User: The target is an ANR family transcriptional regulator from Xenorhabdus.

Target sequence: MKNETYLDIANTAIQMEKEEKYDLAASYWGKARSVATSINAQLWSEYRQEHNEKRHLLHTGYSKAKITLREGL

Starting minibinder sequence: SNLSEEEKEEKYKEAEEIKKEFQKKFDKLNEKIFKLVDEDSEEDVEEFKKLIAEIEEAFNEMAIKMMLIRLALQ

Folding the sequences together gives this model.
């Protein structure tokens, strides 16, 4: 079994953020936290998880408004 | 919505600019934070928390602006 490093998981989470897949990004930050070995890494991954959960809700609300109007989608 | 098609397009443009503005600040602060992630010194923890607070403040400002845009488009 291959153990993933914090940085590998965090970089994956960042890639999901760049793709605006904030729910997936939050999940990967939770995984990064579970393997974090420093206090700062734990705090950062905890914050990034919560941040991405909030971004997901904001993004979903905006996307619904944009889809409803349809002109420019 | 009472907005014209031109007004709606301007709101979409405004929303994209607000997101870009936040993302620039996020990326800059994220770069500083990655330098601190593997350090455990008490001084670095305080700087780390300060950087997080800056990001959270900027995010809340963006979120308020985006919500106002969403309401205008409804």
């Amino acid at each position: 079994m291959k153990n993933e490093t914090y940085l590998d998981i965090a970089n994956t989470a960042i890639q999901m953020e760049k793709e605006e897949k904030y729910d997936l990004a939050a999940s990967y930050w939770g995984k990064a936290r579970s393997v974090a070995t420093s206090i700062n890494a734990q705090l950062w991954s905890e914050y990034r998880q919560e941040h991405n959960e909030k971004r997901h809700l904001l993004h979903t609300g905006y996307s619904k408004a944009k889809i409803t109007l349809r002109e420019g989608l | 919505s009472n907005l014209s098609e031109e007004e709606k397009e301007e709101k979409y443009k405004e929303a994209e600019e607000i997101k870009k503005e936040f993302q620039k600040k996020f990326d800059k602060l994220n770069e500083k934070i990655f330098k601190l992630v593997d350090e455990d010194s008490e001084e670095d923890v305080e700087e780390f928390k300060k950087l997080i607070a800056e990001i959270e403040e900027a995010f809340n400002e963006m979120a308020i602006k985006m919500m106002l845009i969403r309401l205008a488009l409804q």

Model: All structures and binding changes here are computed, not measured, and reflect how a prediction model rates each variant's interface.

User: The first candidate combines F22Y and D40L. The binder's F22, in helix 1, rests against target H51 and R55, and its loop residue D40 touches target S38. Does the pair leave predicted binding unchanged?

Model: No, predicted binding falls sharply. The model cannot place this binder with confidence, so there are no new contacts to interpret, and neither replacement can be blamed alone. The starting design remains the parent, the best design so far.

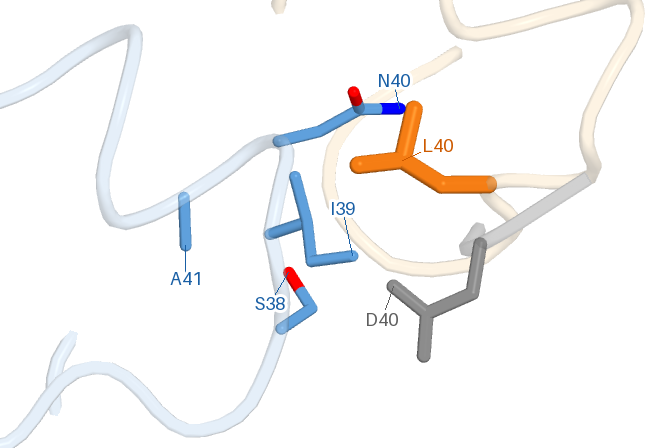
D40L is overlaid on the parent's pose near target S38, I39, N40 and A41, with the old side chain gray, the new one orange and target residues blue. Each close-up shows one of several predicted models, with close polar atoms joined by dashes; some don't hold up in repeat predictions, and the text doesn't count them.

User: Binder Y12, in helix 1, lies against target Y62 and K66. True or false: compared with the parent, Y12E changes predicted binding very little.

Model: True, so the parent stays. Glutamate only grazes those two residues, while binder L73 picks up contact with target Y62. The ring seems dispensable, perhaps because other packing compensates.

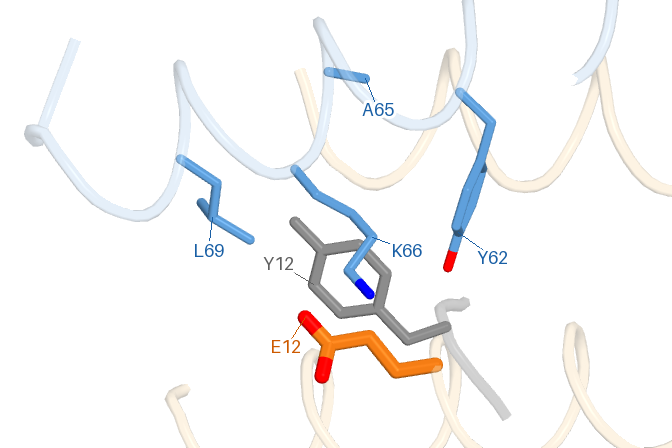
Y12E is shown with target Y62, A65, K66 and L69.

User: In helix 2, binder E56 leans on target Y47 and forms a salt bridge with K54. How does modelled binding shift, if at all, with E56V?

Model: It hardly shifts, and the replacement is not kept. Valine retains the Y47 contact without the salt bridge, suggesting that the charge pair contributes little.

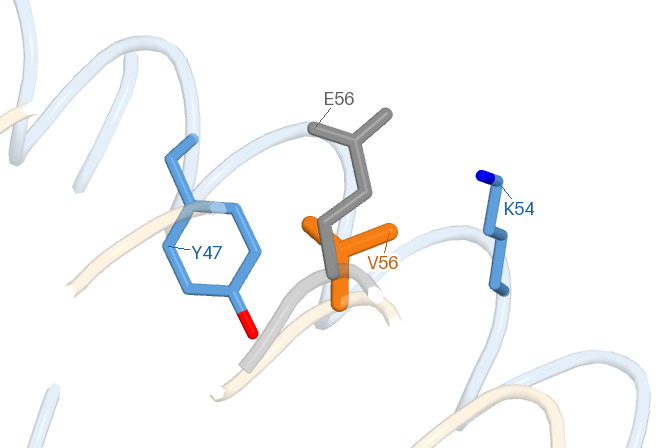
E56V is shown beside target Y47 and K54.

User: Binder V37, in helix 1, touches target A41 and makes a backbone hydrogen bond to S38. Which direction does predicted affinity move with V37I?

Model: Upward, by a large margin, and this candidate becomes the parent. Isoleucine reaches target Y6, N40, A41 and W44. The pose shifts, adding a salt bridge from binder K19 to target E20 but losing the backbone bonds from binder L36 and E39 to target N40. The extra carbon may fill space better here, though the gain could also come from the wider rearrangement.

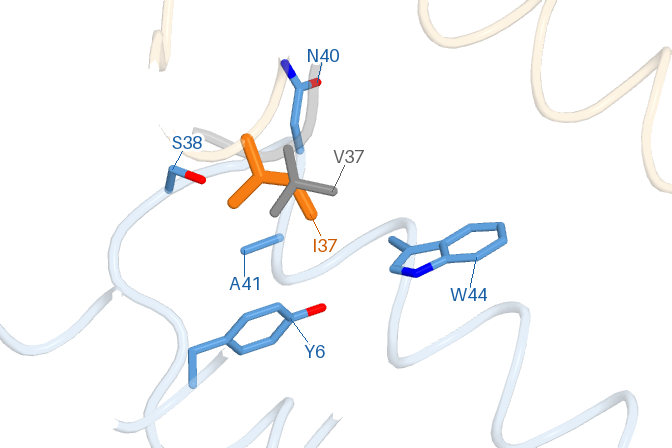
V37I is shown among target Y6, S38, N40, A41 and W44.

User: Binder D44, in helix 2, has no consistent contact with the target. I wonder how D44S affects recognition.

Model: Predicted recognition suffers, so the parent stands. Serine only brushes target N40, and the pose moves, separating binder Q23 from target K18 and binder F26 from target I14. Binder N30 also loses a hydrogen bond to target W44. These losses may outweigh the contacts regained elsewhere.

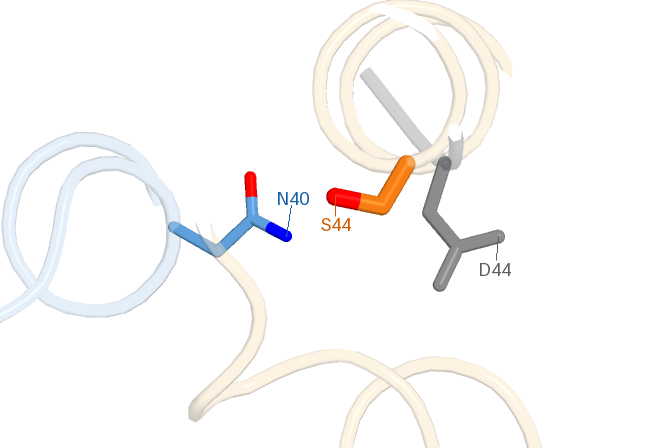
D44S is shown near target N40, with the parent overlaid on the new pose.

User: Binder F48, in helix 2, sits against target N40 and W44. Assuming the F48V candidate were built, would it beat the parent at binding?

Model: Most likely yes, according to the prediction, and it becomes the parent, carrying V37I along. Valine touches target N40 and L43. The binder resettles, bringing its F22 and F26 against target H51 and its N30 against target W44. A smaller side chain may let the helices seat more comfortably.

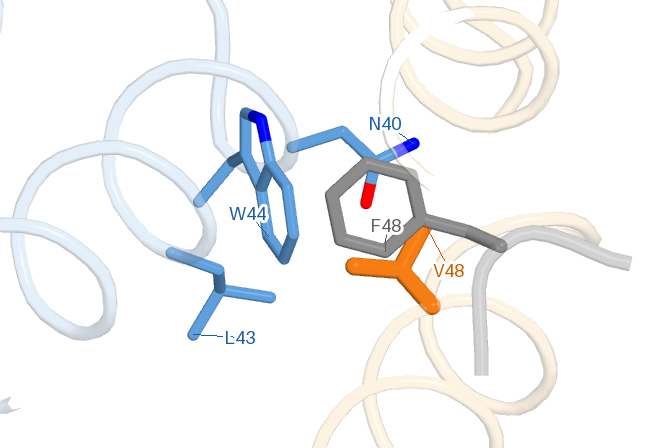
F48V is shown with target N40, L43 and W44.

User: In this parent, binder D44 just grazes target N40. Does D44S leave predicted binding unchanged in this setting?

Model: No, predicted binding goes up, and D44S joins V37I and F48V in the parent. Serine hydrogen bonds to target N40, and binder L36 regains its backbone bond to that residue. The same replacement hurts when F48 is present, so the smaller V48, one helical turn away, probably allows a pose in which serine can reach its partner.

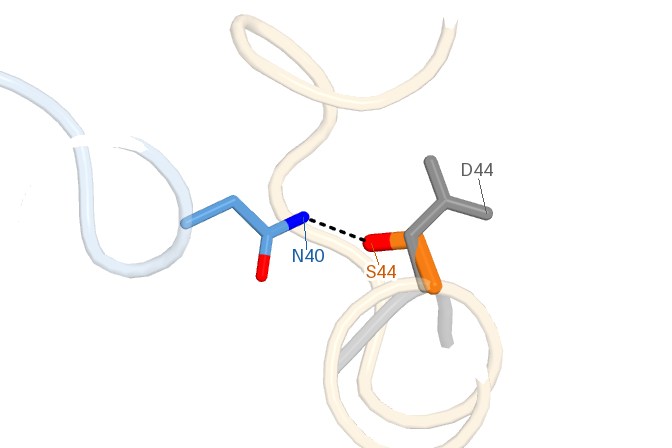
D44S is shown beside target N40.

User: Binder E56 now packs against and hydrogen bonds with target Y47, besides pairing with K54. True or false: E56A changes expected binding very little.

Model: True, and the parent is retained. Alanine keeps only the packing against Y47, while binder A63 gains contact with target L58. As with valine, the polar interactions at this position appear optional.

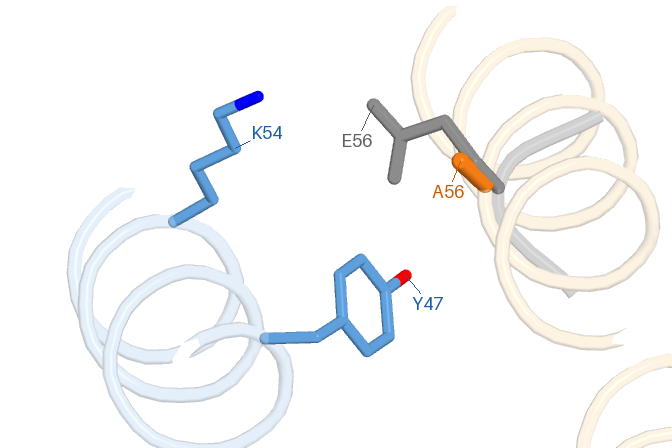
E56A is shown with target Y47 and K54.

User: Binder Y12 currently contacts target Y62, K66 and R70. Can you tell me how predicted binding shifts, if at all, with Y12F?

Model: It stays about level, so tyrosine remains. Phenylalanine holds those contacts and adds target L69, while backbone bonds to target S38 and N40 disappear at the far end of the interface. The hydroxyl seems to matter little.

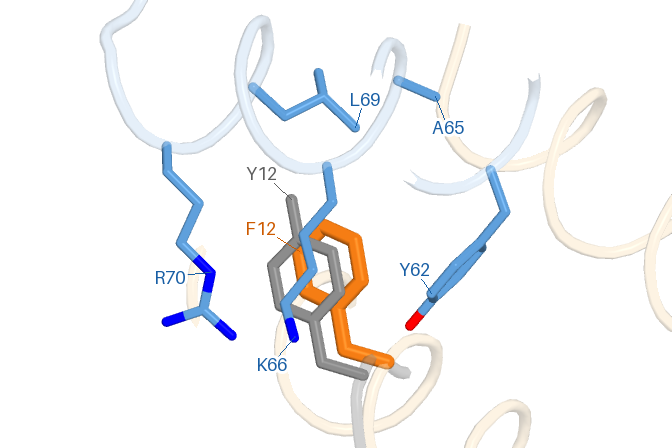
Y12F is shown among target Y62, A65, K66, L69 and R70.

User: Binder K8, in helix 1, only skims target L69. Which way does computed affinity move with K8M?

Model: Essentially nowhere, and the replacement is left behind. Methionine does settle against L69, as suits a nonpolar chain beside leucine, but this contact at the edge of the interface is probably too minor to count.

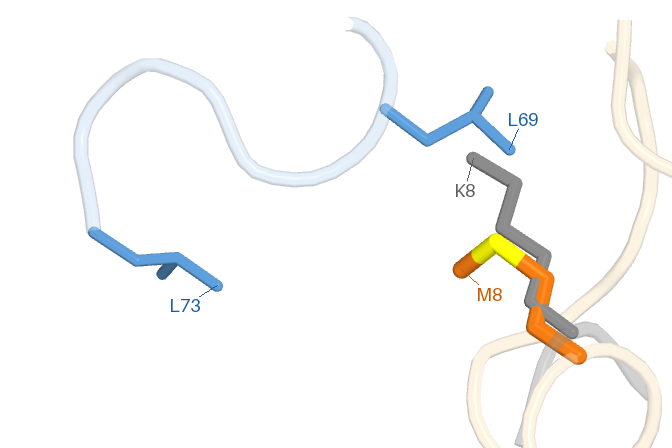
K8M is shown near target L69 and L73.

User: Binder F59, in helix 2, nestles among target H51, K54, R55 and L58. Help me understand the effect of F59L on recognition.

Model: Predicted recognition suffers greatly, so F59 stays. Leucine still meets H51, K54 and R55 but misses L58. Binder M66 also loses target L58, and binder F26 and F34 lose target W44. The broad ring probably fills this site and steadies the rest of the interface in a way that the smaller leucine cannot, despite being hydrophobic too.

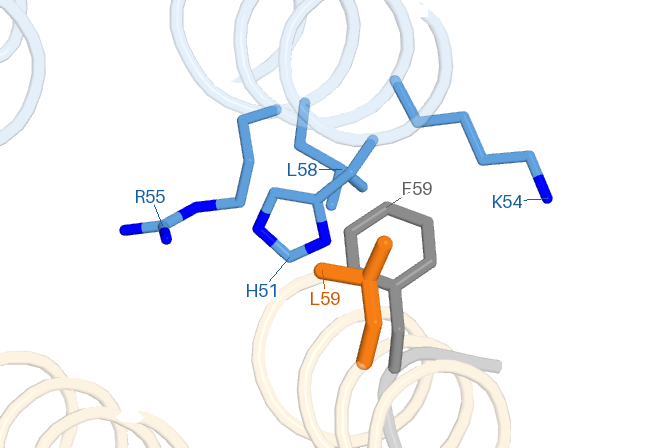
F59L is shown among target H51, K54, R55 and L58.

User: The binder's R70, in helix 2, lies along target G61 and Y62. If the R70M candidate were built, would it bind better than the parent?

Model: Probably not; they are predicted to be about even, and the parent stays. Methionine covers the same residues, and binder M62 gains contact with target L58. Arginine here probably contributes through its long chain more than its charge.

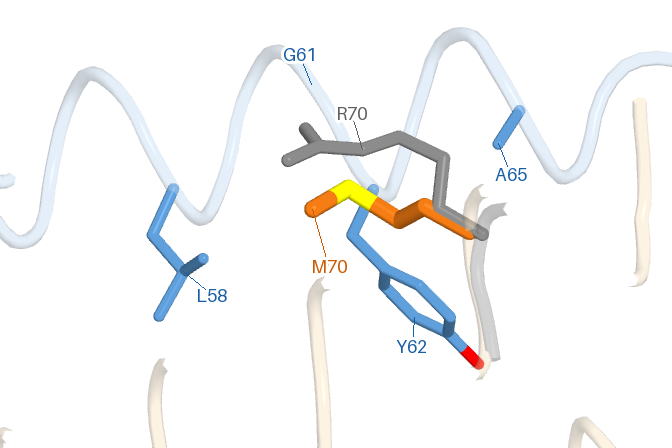
R70M is shown with target L58, G61, Y62 and A65.

User: Binder E39, in the loop, makes a backbone hydrogen bond to target N40. Does E39S leave modelled binding unchanged?

Model: Yes, essentially unchanged, and it is not carried forward. Serine makes the same bond, although binder I37 slips out of contact with target N40. A bond made through the backbone plausibly tolerates either side chain.

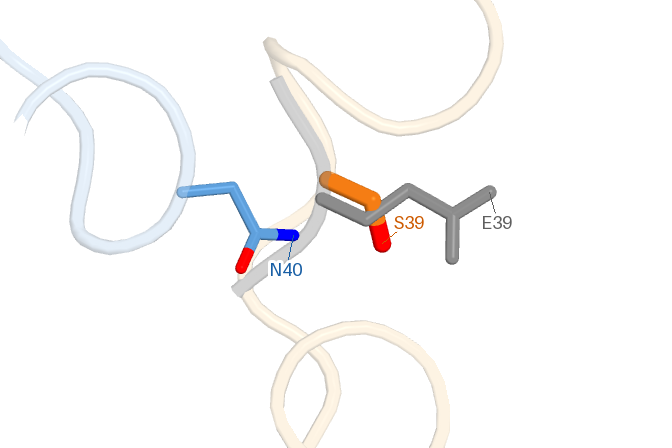
E39S is shown beside target N40.

User: Binder F34, in helix 1, presses on target L7 and W44. True or false: F34V makes very little difference to predicted binding.

Model: True, so the parent holds. Valine scarcely reaches W44, and binder L36, I37 and E39 lose their backbone bonds to target S38 and N40. The contacts do not explain why these losses cost so little.

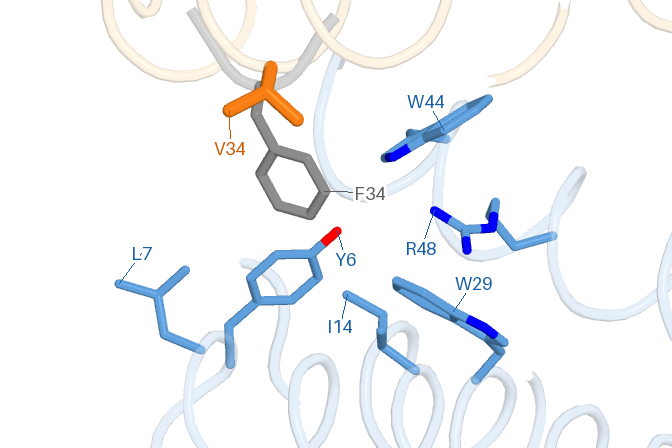
F34V is shown among target Y6, L7, I14, W29, W44 and R48.

User: Binder E56 still has its packing and hydrogen bonds with target Y47 and its salt bridge to K54. How does expected binding shift, if at all, with E56D?

Model: It doesn't shift appreciably, and glutamate stays. The shorter aspartate preserves the packing, the salt bridge and side-chain hydrogen bonding, but not the backbone bond. Valine, alanine and aspartate all touch Y47 and all match their parents, which suggests a permissive position.

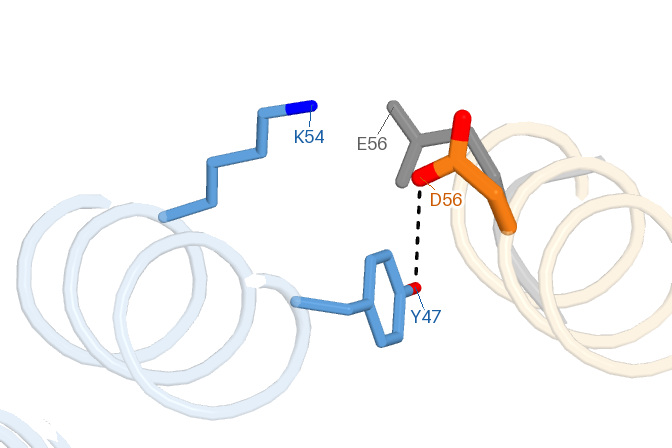
E56D is shown next to target Y47 and K54.

User: Binder S44 hydrogen bonds to target N40. In which direction does predicted affinity move with S44Y?

Model: Steeply downward, so serine is kept. Tyrosine loses that bond and makes only glancing contact with N40. Binder S41 gains a backbone bond to target N40, but binder L36 and I37 lose theirs to target N40 and S38. The bulky ring probably cannot put its hydroxyl where serine does, and may disturb the neighbouring loop.

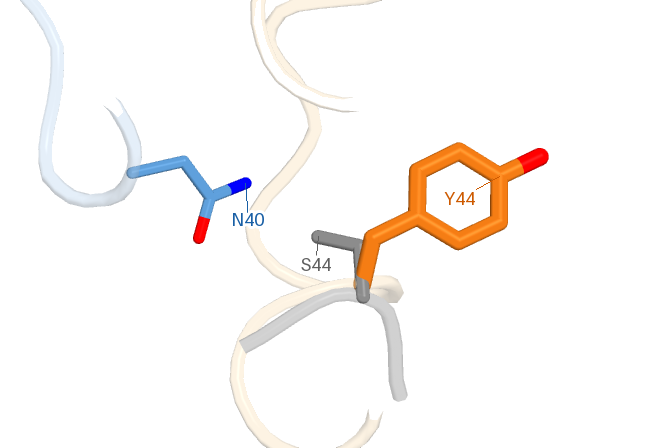
S44Y is shown beside target N40.

User: Another candidate pairs N30S with I37V, both in helix 1. Binder N30 touches target W44 and hydrogen bonds to R48, while binder I37 contacts target N40, A41 and W44 and has a backbone bond to S38. I wonder what the pair does to recognition.

Model: Predicted recognition improves, making this the new parent. S30 keeps both interactions of the asparagine, and V37 keeps the S38 bond and the A41 contact. Binder F34 gains target A10 and I14, and binder M62 gains target L58, though binder F26 loses target W44. The smaller side chains may let helix 1 settle differently, but neither can be credited alone. The earlier advantage of isoleucine may depend on its surroundings.

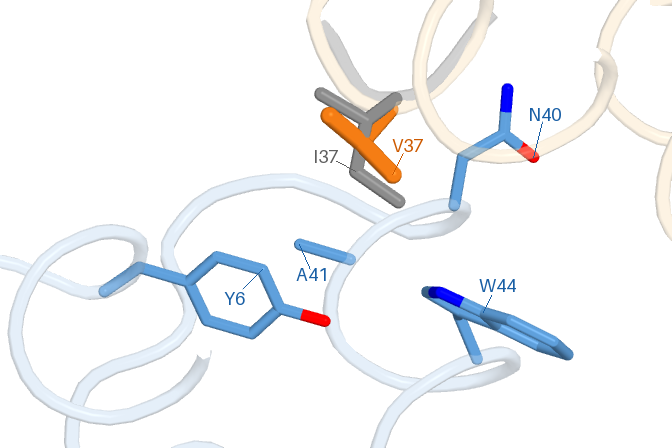
I37V is shown with target Y6, N40, A41 and W44.

User: Which design is best overall, and what does this target want from a binder?

Model: That last candidate is best, with predicted binding far above the start. It carries N30S, D44S and F48V, with position 37 back at valine.

Final sequence: SNLSEEEKEEKYKEAEEIKKEFQKKFDKLSEKIFKLVDEDSEESVEEVKKLIAEIEEAFNEMAIKMMLIRLALQ

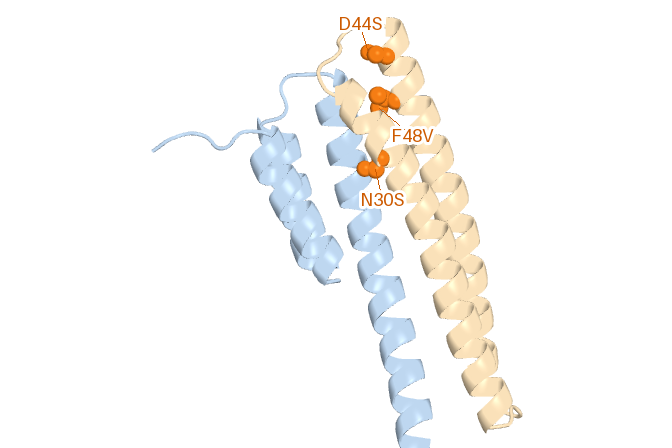
The whole final complex is shown with the target pale blue, the binder pale orange and the side chains that differ from the start as orange spheres.

The predictions favor a large aromatic side chain at binder position 59, against target H51, K54, R55 and L58. Near target N40 and L43 they favor small residues: valine at 48 and, with that in place, a hydrogen-bonding serine at 44. Serine at 30 and valine at 37 are favored as a pair, with backbone bonds from binder L36, V37 and E39 holding target S38 and N40.

The modelled interface also rests on binder F22 and F26 around target H51, and on binder I33, I52 and I55 around target W44, although no candidate tests these individually. Binder positions 8, 12, 34, 39, 56 and 70 tolerate the replacements tried without clear benefit.

The predictions argue against leucine at 59, tyrosine at 44, serine at 44 while F48 remains, and the combination of F22Y with D40L. Overall, they favor side chains sized to fit their neighbours over simply adding hydrophobic contact or preserving a salt bridge.